Mutating a minibinder against a bacterial nicotinamide-nucleotide amidohydrolase family protein

The starting design was a 63-residue minibinder, modelled with its second and third helices lying against a bacterial protein of the nicotinamide-nucleotide amidohydrolase family. All structures and binding effects described here were computed, and none was measured.

Target sequence: MQAAIGKAVFGVDTGALEDVIVAALIERGETLATAESCTGGRLSAAITSVAGASAAFMEGACVYANEAKMRTCDVDAGALAQYGAVSEIVARQLAEGIRERAGTTYGLSTTGVAGPGGGTPEKPVGTVHVALATPQGTFHRQLRLGGDRDRITRYAAASALDLLRRHLQGVLHGDNL

Starting design: MSFSEEFRDILRRGPDRDEALYELFRIMDRIDADNGDGDSDDDDVDIAFDLFFDFERFYRRRQ

Folding the sequences together gives this model.
């Protein structure tokens, strides 16, 4: 009975990470902005899928081109030239830049090689950097994700959310990251 | 016991979604701790998020 009625109403399911994050941000009176490259808006879409997210999520930018990274997030042109967009320094600058631009408590960034092309021996397909800018400093994770473009981008977005989740729950360590 | 077996044991107890999620977060945090100093091979990240997305599929059907 309930299953038949439920199948007639299709909605967007929220993910558990974004639910926990949005609830925690609202409870703390804190705010978030995102700067996405490889995830292409997937991170922002996950956050906005949570009812009431507008109380905490202020801005998401998909800064896919390098010029957009510089203009929107103040990413340093020298860093882009020297290290490329898929790099720790650029991931950190993206998170810091969107945090500053949006005036939020946190900034969260993704950049990586989603494939199927675009990899190099130094940065193969699945290379992903995520960063979290906070009032106390910026955290970073480098990942090598397997699978196709859809899996890489999905896991990259989840990894960024998990970095924020760990910070909010007080389990993120290694402050001299 | 593997992290997958540990999580399946948690699910057998029949916790609500929020309880199971916090148990899963504890497992995910331990996966990183058990790795020691990292290498460039992030198989553990794949394991952690495979478990996470299995959790989401499991509880989505039960809502």
């Amino acid at each position: 009975m309930q299953a038949a009625i439920g199948k007639a109403v299709f909605g967007v399911d929220t993910g558990a990470l974004e639910d926990v994050i949005v609830a925690a941000l609202i409870e703390r009176g804190e705010t978030l902005a995102t700067a996405e490259s490889c995830t292409g808006g997937r991170l922002s879409a996950a956050i906005t899928s949570v009812a009431g997210a507008s109380a905490a999520f202020m801005e998401g930018a998909c800064v896919y081109a390098n010029e957009a990274k510089m203009r929107t997030c103040d990413v340093d042109a020298g860093a882009l030239a020297q290290y490329g967009a898929v790099s720790e320094i650029v991931a950190r600058q993206l998170a810091e830049g969107i945090r500053e631009r949006a005036g939020t408590t946190y900034g969260l960034s993704t950049t990586g090689v989603a494939g199927p092309g675009g990899g190099t021996p130094e940065k193969p397909v699945g290379t992903v950097h995520v960063a979290l800018a906070t009032p106390q400093g910026t955290f970073h994770r480098q990942l090598r994700l397997g699978g196709d473009r859809d899996r890489i981008t999905r896991y990259a977005a989840a990894s960024a959310l998990d970095l924020l989740r760990r910070h909010l729950q007080g389990v993120l360590h290694g402050d001299n990251l | 016991m593997s992290f997958s077996e540990e999580f399946r044991d948690i699910l057998r107890r029949g916790p609500d979604r929020d309880e199971a999620l916090y148990e899963l977060f504890r497992i995910m945090d331990r996966i990183d701790a058990d790795n020691g100093d990292g290498d460039s091979d992030d198989d553990d990240v794949d394991i952690a998020f495979d478990l996470f997305f299995d959790f989401e599929r499991f509880y989505r059907r039960r809502q």

On the binder's second helix, Phe25 rested against target Leu17, Val20 and Arg165, while Asp29 and Asp32 formed salt bridges with the target's cluster of Arg141, Arg165 and Arg166. On the third helix, Phe49 and Phe53 covered the target helix around Tyr155 and Ala158, Asp46 and Asp50 paired with target Arg151, and Phe52 lay against target Ala16 and Leu17. Between the helices, binder Asp42 touched target Arg144.

The first mutant had histidine in place of Arg17, phenylalanine in place of Asp42 and isoleucine in place of Arg60. Together these were predicted to weaken binding greatly. Binder Arg17 had touched target Ala16 and formed a salt bridge with Asp19, which a shorter, mostly neutral histidine would be unlikely to keep. Binder Arg60 had no regular partner. The mutant could not be placed reliably on the target, so its contacts were unknown, and the starting design was retained.

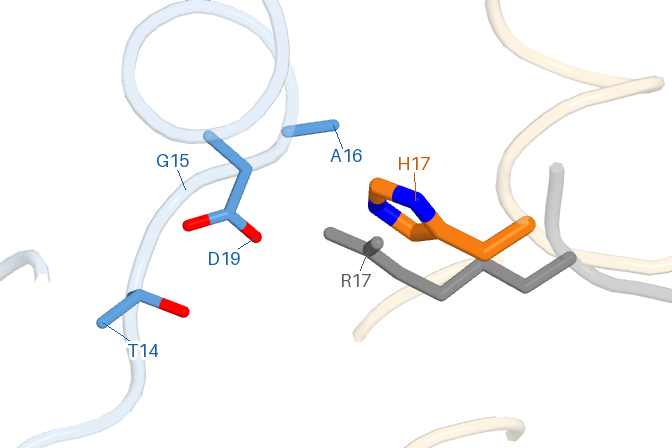
Histidine in place of Arg17, overlaid on the earlier pose near target Ala16 and Asp19, with the old side chain gray, the new one orange and target residues blue. Throughout, dashed lines are the polar contacts of just the one model drawn; some don't hold up in repeat predictions, and the text doesn't count them.

Glutamine in place of Asp32, aspartate in place of Ala33 and leucine in place of Phe49 were jointly predicted to strengthen binding. On the second helix, Gln32 traded the old salt bridges for hydrogen bonds to target Arg141 and Asp162, and Asp33 took up a salt bridge with target Arg166. On the third, Leu49 kept the packing against target Tyr155, Ala158 and Ser159 but no longer reached Asp162. The binder shifted, and its Asp29 met target Val171. Moving the negative charge along by one residue may have suited a surface where an aspartate sits among arginines, though no mutation could be credited alone. All three were carried forward.

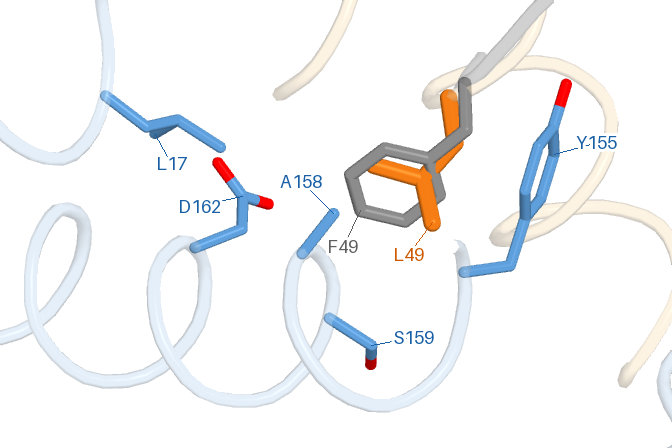
Leucine in place of Phe49, with target Tyr155, Ala158, Ser159 and Asp162.

Tryptophan in place of Phe25 was predicted to weaken binding sharply relative to the best design so far. The phenylalanine had fitted against target Leu17, Val20 and Arg165, whereas the mutant had no dependable bound arrangement. The larger indole ring may have been too bulky for that spot. Phe25 stayed.

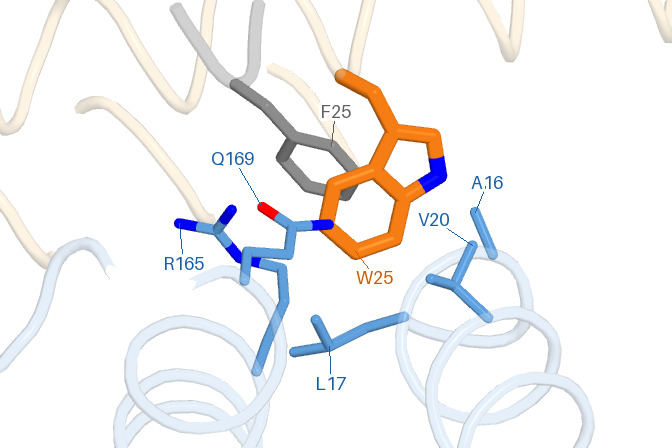
Tryptophan in place of Phe25, with target Leu17, Val20 and Arg165.

With arginine in place of Met28, binding was predicted to weaken greatly. This second-helix methionine had only grazed target Asp162, and the mutant's position on the target was too uncertain to read. An arginine might pair with that aspartate, but it would also bring positive charge near target Arg165, a possible reason for the loss. Methionine was kept.

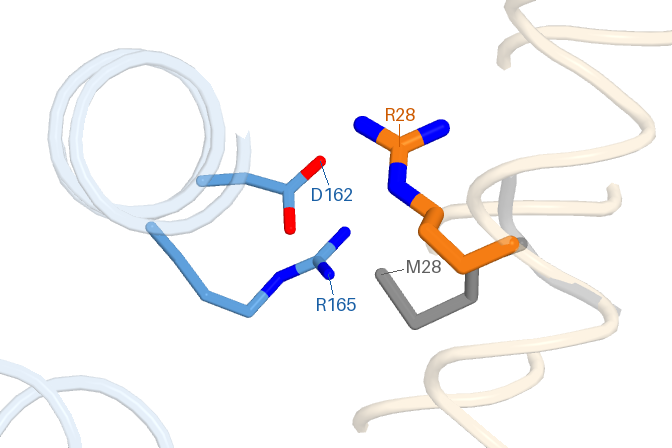
Arginine in place of Met28, overlaid on the earlier pose beside target Asp162 and Arg165.

The next mutant, isoleucine in place of Leu49, was predicted to weaken binding by a wide margin. Ile49 still met target Tyr155 and Ala158 but lost Ser159. Elsewhere, binder Asp50 settled against target Tyr155, and binder Glu56 came near the similarly charged target Glu18. Isoleucine branches closer to the backbone than leucine, so shape probably mattered here as well as hydrophobicity. Leu49 remained.

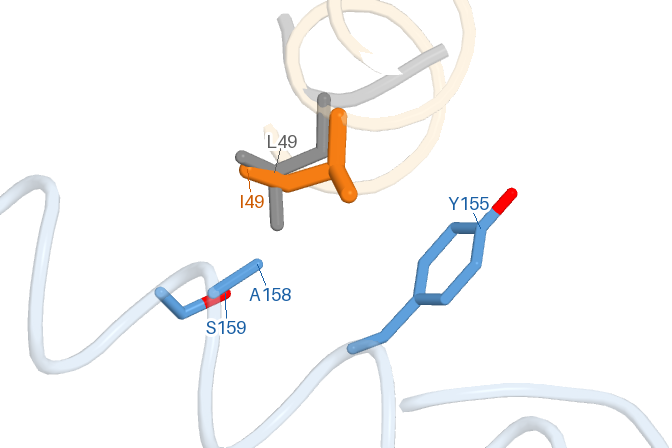
Isoleucine in place of Leu49, with target Tyr155, Ala158 and Ser159.

Valine in place of Asp42, tyrosine in place of Leu49 and lysine in place of Arg60 came as a set, which was predicted to weaken binding. Tyr49 gained a hydrogen bond to target Asp162 but left Ala158. Val42 lost the aspartate's contact with target Leu143 and its hydrogen bond to the Arg144 backbone, and Lys60 lacked the salt bridge that Arg60 now made with target Asp13. The binder also moved. Although the Met28 backbone bonded to target Arg166, binder Asp29 and Asp33 lost their salt bridges to that arginine, and Gln32 lost its bond to target Asp162. These losses plausibly outweighed the gains, and the set was dropped.

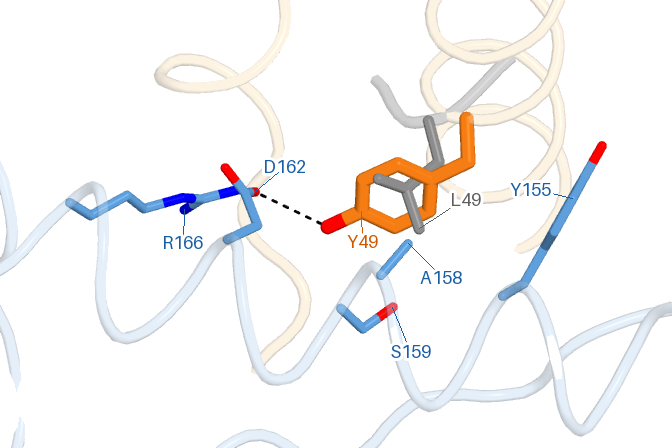
Tyrosine in place of Leu49, with target Tyr155, Ser159, Asp162 and Arg166.

Glutamate in place of Asp46 was predicted to strengthen binding. This third-helix residue kept its salt bridge with target Arg151 and now also lay against target Leu145 and Tyr155. Farther off, binder Gln32 gained a hydrogen bond to target Arg166. The extra methylene apparently supplied enough reach to add packing while preserving the charge pair. This mutant became the best design so far.

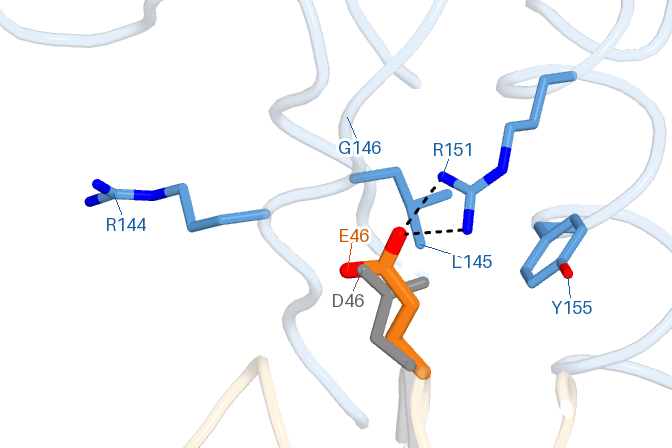
Glutamate in place of Asp46, with target Leu145, Arg151 and Tyr155.

A mutant with lysine in place of Phe25, tyrosine in place of Asp42 and aspartate in place of Glu46 was predicted to weaken binding severely. No trustworthy model of the complex emerged. Lysine would put a positive charge where the phenyl ring had met target Leu17, Val20 and Arg165, and aspartate undid the preceding gain. Either could have contributed, as could the loop tyrosine, and none was adopted.

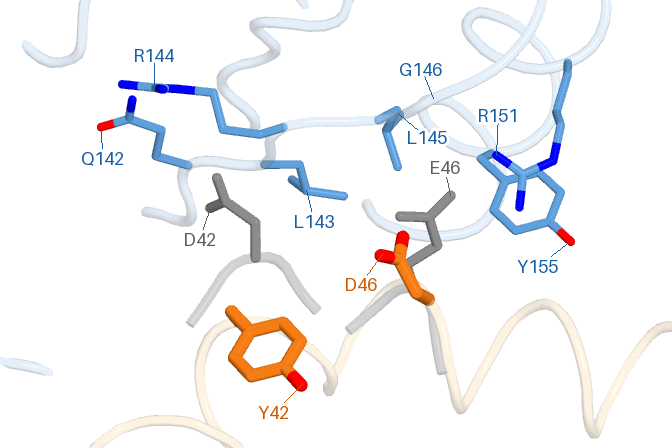
Tyrosine in place of Asp42 and aspartate in place of Glu46, overlaid on the earlier pose near target Leu143, Arg144, Leu145 and Arg151.

For tyrosine in place of Phe52, the prediction was stronger binding. The ring stayed against target Ala16 and Leu17, and the added hydroxyl allowed hydrogen bonding to their backbone. These residues begin a target helix, where backbone amides lack their usual helical partners, which may explain the value of a polar tip on the ring. Tyr52 joined the best design so far.

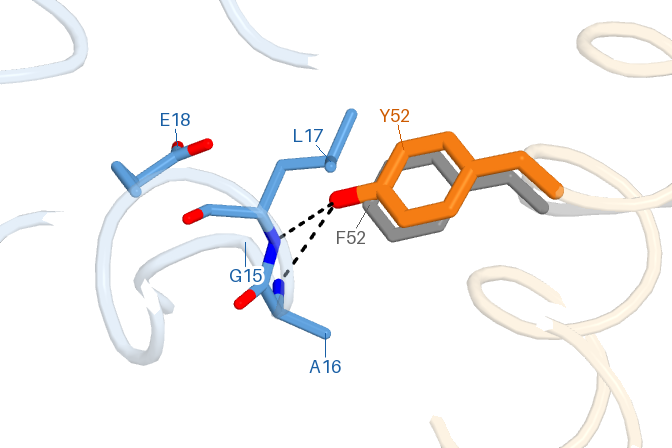
Tyrosine in place of Phe52, with target Gly15, Ala16, Leu17 and Glu18.

Arginine in place of Ala20, arginine in place of Tyr59 and alanine in place of Arg61 were together predicted to weaken binding. None of the original residues had a lasting contact with the target. Afterward only Arg59, on the third helix, found one, hydrogen bonding to the backbone of target Thr14. The contacts did not explain the decline, and the mutant was set aside.

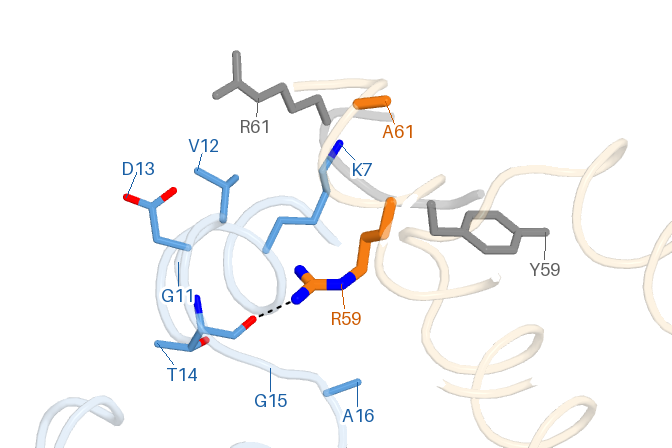
Arginine in place of Tyr59 and alanine in place of Arg61, with target Asp13, Thr14 and Gly15.

Another mutant combined arginine in place of Ala20, glutamate in place of Asp42 and arginine in place of Tyr59, and was predicted to weaken binding. Glu42 exchanged contact with target Arg144 for Gln142 and Leu143, including a hydrogen bond to Gln142. Arg59 touched target Phe10 and bonded to the Thr14 backbone. The binder shifted, however, and its Gln32 lost the hydrogen bond to target Arg166. The new peripheral contacts may not have made up for that disturbance, and the mutations were not kept.

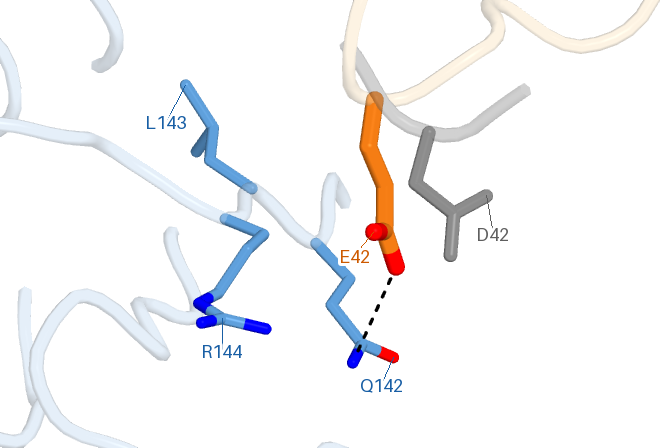
Glutamate in place of Asp42 in the triple mutant, with target Gln142, Leu143 and Arg144.

On its own, glutamate in place of Asp42 was predicted to leave binding about the same. It again left target Arg144 to touch Leu143 and hydrogen bond with Gln142, seemingly an even trade. That pointed toward the arginines as the source of the previous loss. Asp42 was retained.

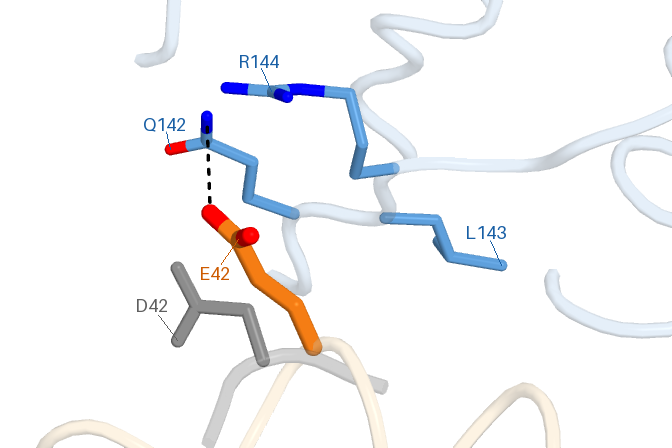
Glutamate in place of Asp42 alone, with target Gln142, Leu143 and Arg144.

With glutamine in place of Met28, serine in place of Asp42 and tyrosine in place of Phe53, binding was predicted to weaken greatly. Gln28 only brushed target Asp162 and Arg165, as methionine had, and Tyr53 kept the packing against target Arg154, Tyr155 and Ala158. Ser42 touched target Leu143 and bonded to the Arg144 backbone. Such modest changes in contact did not account for so large a loss. The best design so far was unchanged.

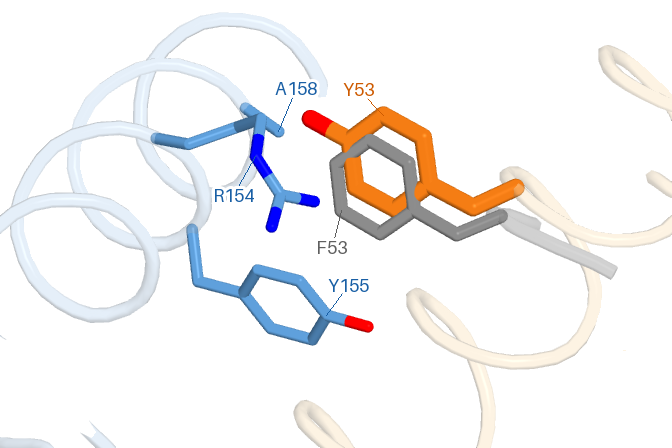
Tyrosine in place of Phe53, with target Arg154, Tyr155 and Ala158.

Arginine in place of Ala20, tested singly, was predicted to weaken binding. Neither side chain at this second-helix position engaged the target consistently, so the contacts offered no explanation. An effect on the binder's own fold was possible, as was a cost of added positive charge near an arginine-rich target. Ala20 stayed.

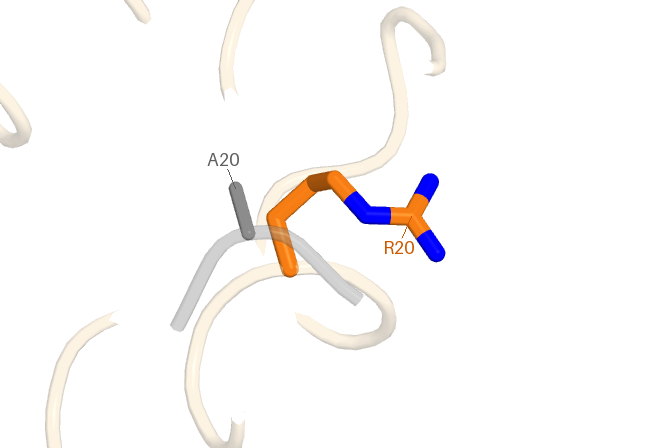
Arginine in place of Ala20, with no target residue near enough to be drawn.

Glutamine in place of Arg17, leucine in place of Glu46 and phenylalanine in place of Tyr52 were predicted to weaken binding heavily in combination. Leu46 still lay against target Leu145 and Tyr155, but could not reproduce the glutamate's salt bridge to Arg151 or its hydrogen bond to the Gly146 backbone. Phe52 likewise kept its packing and lost the bonds to the backbone of target Ala16 and Leu17. The binder moved, and its residue 17 remained marginal to the interface. The result suggested that packing alone served less well at positions 46 and 52, though the individual costs were not separated. The mutant was discarded.

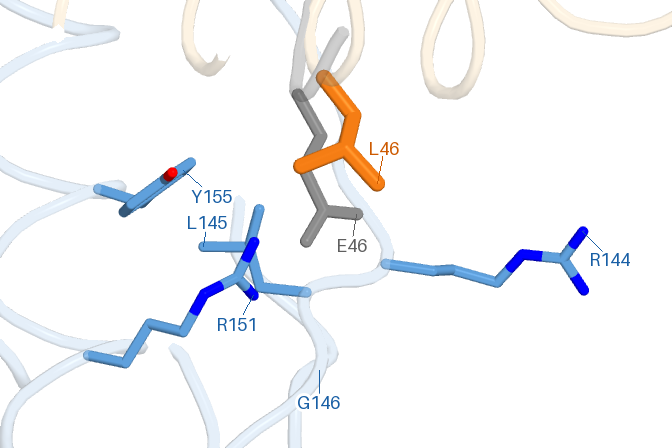
Leucine in place of Glu46, with target Leu145, Gly146, Arg151 and Tyr155.

As a single mutation, arginine in place of Tyr59 was predicted to weaken binding. The arginine again bonded to the backbone of target Thr14, where tyrosine had no stable partner, and binder Asp50 gained packing against target Tyr155. These added contacts left the loss unexplained, and showed that a new hydrogen bond need not improve a prediction. Tyr59 was kept.

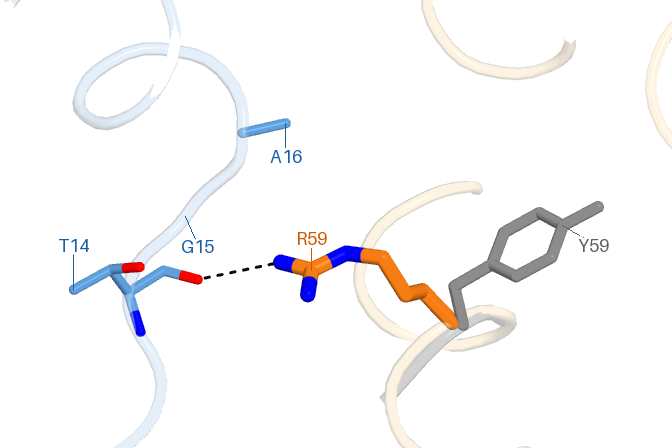
Arginine in place of Tyr59, with target Thr14, Gly15 and Ala16.

Putting tyrosine in place of Met28 was predicted to weaken binding sharply. The ring pressed against target Asp162, which methionine had only skimmed. Binder Glu46 gained packing against target Arg151, while Gln32 lost its hydrogen bond to target Arg166. Arginine, glutamine and tyrosine at position 28 had now all accompanied large losses, glutamine alongside other mutations. A flexible, nonpolar side chain may therefore have helped seat the second helix, and Met28 remained.

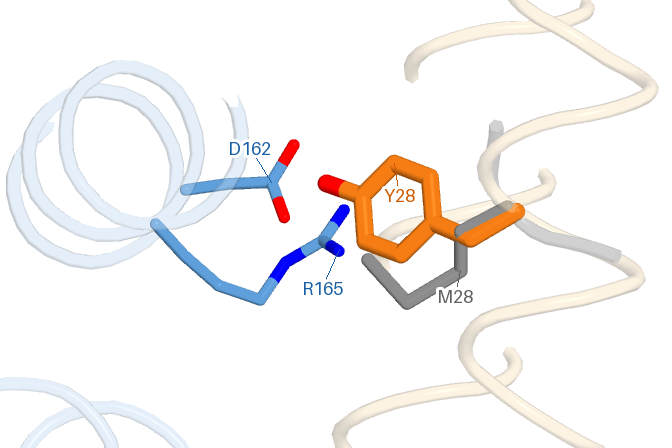
Tyrosine in place of Met28, with target Asp162 and Arg165.

Histidine in place of Asp42, tyrosine in place of Phe53 and histidine in place of Gln63 left predicted binding essentially unchanged. His42 touched target Leu143 as well as Arg144, Tyr53 covered the same target residues as phenylalanine, and the binder's terminal residue stayed unengaged. Since Tyr53 was tolerated here, Gln28 became the likelier cause of the earlier loss with Ser42 and Tyr53, although it was never isolated. These mutations were not carried forward.

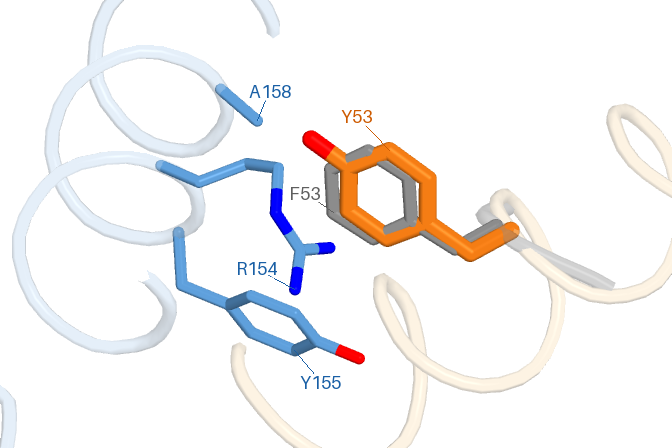
Tyrosine in place of Phe53 in the histidine-bearing mutant, with target Arg154, Tyr155 and Ala158.

Glutamate in place of Gly36 was predicted to make little difference to binding. Neither residue at this loop position held a contact with the target. Binder Gln32 lost its hydrogen bond to target Arg166, which suggested that this bond alone was not decisive. Gly36 was retained.

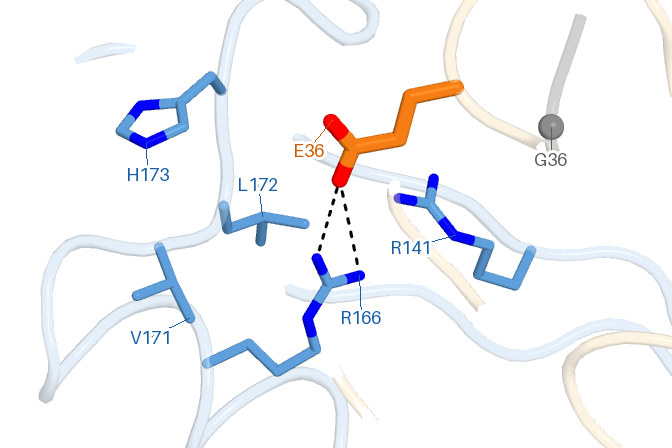
Glutamate in place of Gly36, with target Arg141, Arg166, Val171 and His173.

The best design overall carried glutamine in place of Asp32, aspartate in place of Ala33, glutamate in place of Asp46, leucine in place of Phe49 and tyrosine in place of Phe52. It was predicted to bind far more strongly than the starting design, and its interface was modelled with confidence.

Final design: MSFSEEFRDILRRGPDRDEALYELFRIMDRIQDDNGDGDSDDDDVEIALDLYFDFERFYRRRQ

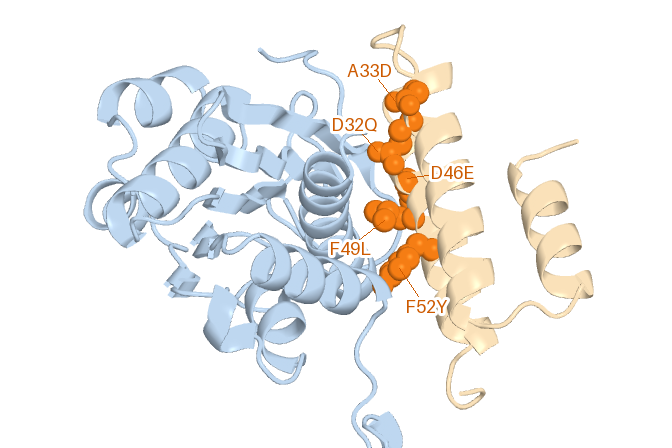
The whole final complex, with the target pale blue, the binder pale orange and the side chains that differ from the start shown as orange spheres.

Against this target, the predictions favored hydrophobic packing flanked by acidic side chains. The packing came from binder Phe25 against target Leu17 and Val20, and from Leu49 and an aromatic residue at 53 against the target helix around Tyr155 and Ala158. Binder Asp29 and Asp33 met the target's Arg165 and Arg166 patch, with neutral Gln32 beside target Asp162, while binder Glu46 and Asp50 paired with target Arg151. The clearest gains preserved an interaction and added to it: glutamate at 46 combined charge with reach, and tyrosine at 52 combined ring packing with hydrogen bonds to the target backbone.

The predictions disfavored tryptophan at binder position 25, isoleucine at 49, the tested replacements of Met28, and arginine at 20 or 59, even though the original residues at 20, 28 and 59 made little or no contact with the target. Loop positions 36 and 42 accepted glutamate without predicted benefit, and extra contacts at the rim were no assurance of stronger predicted binding.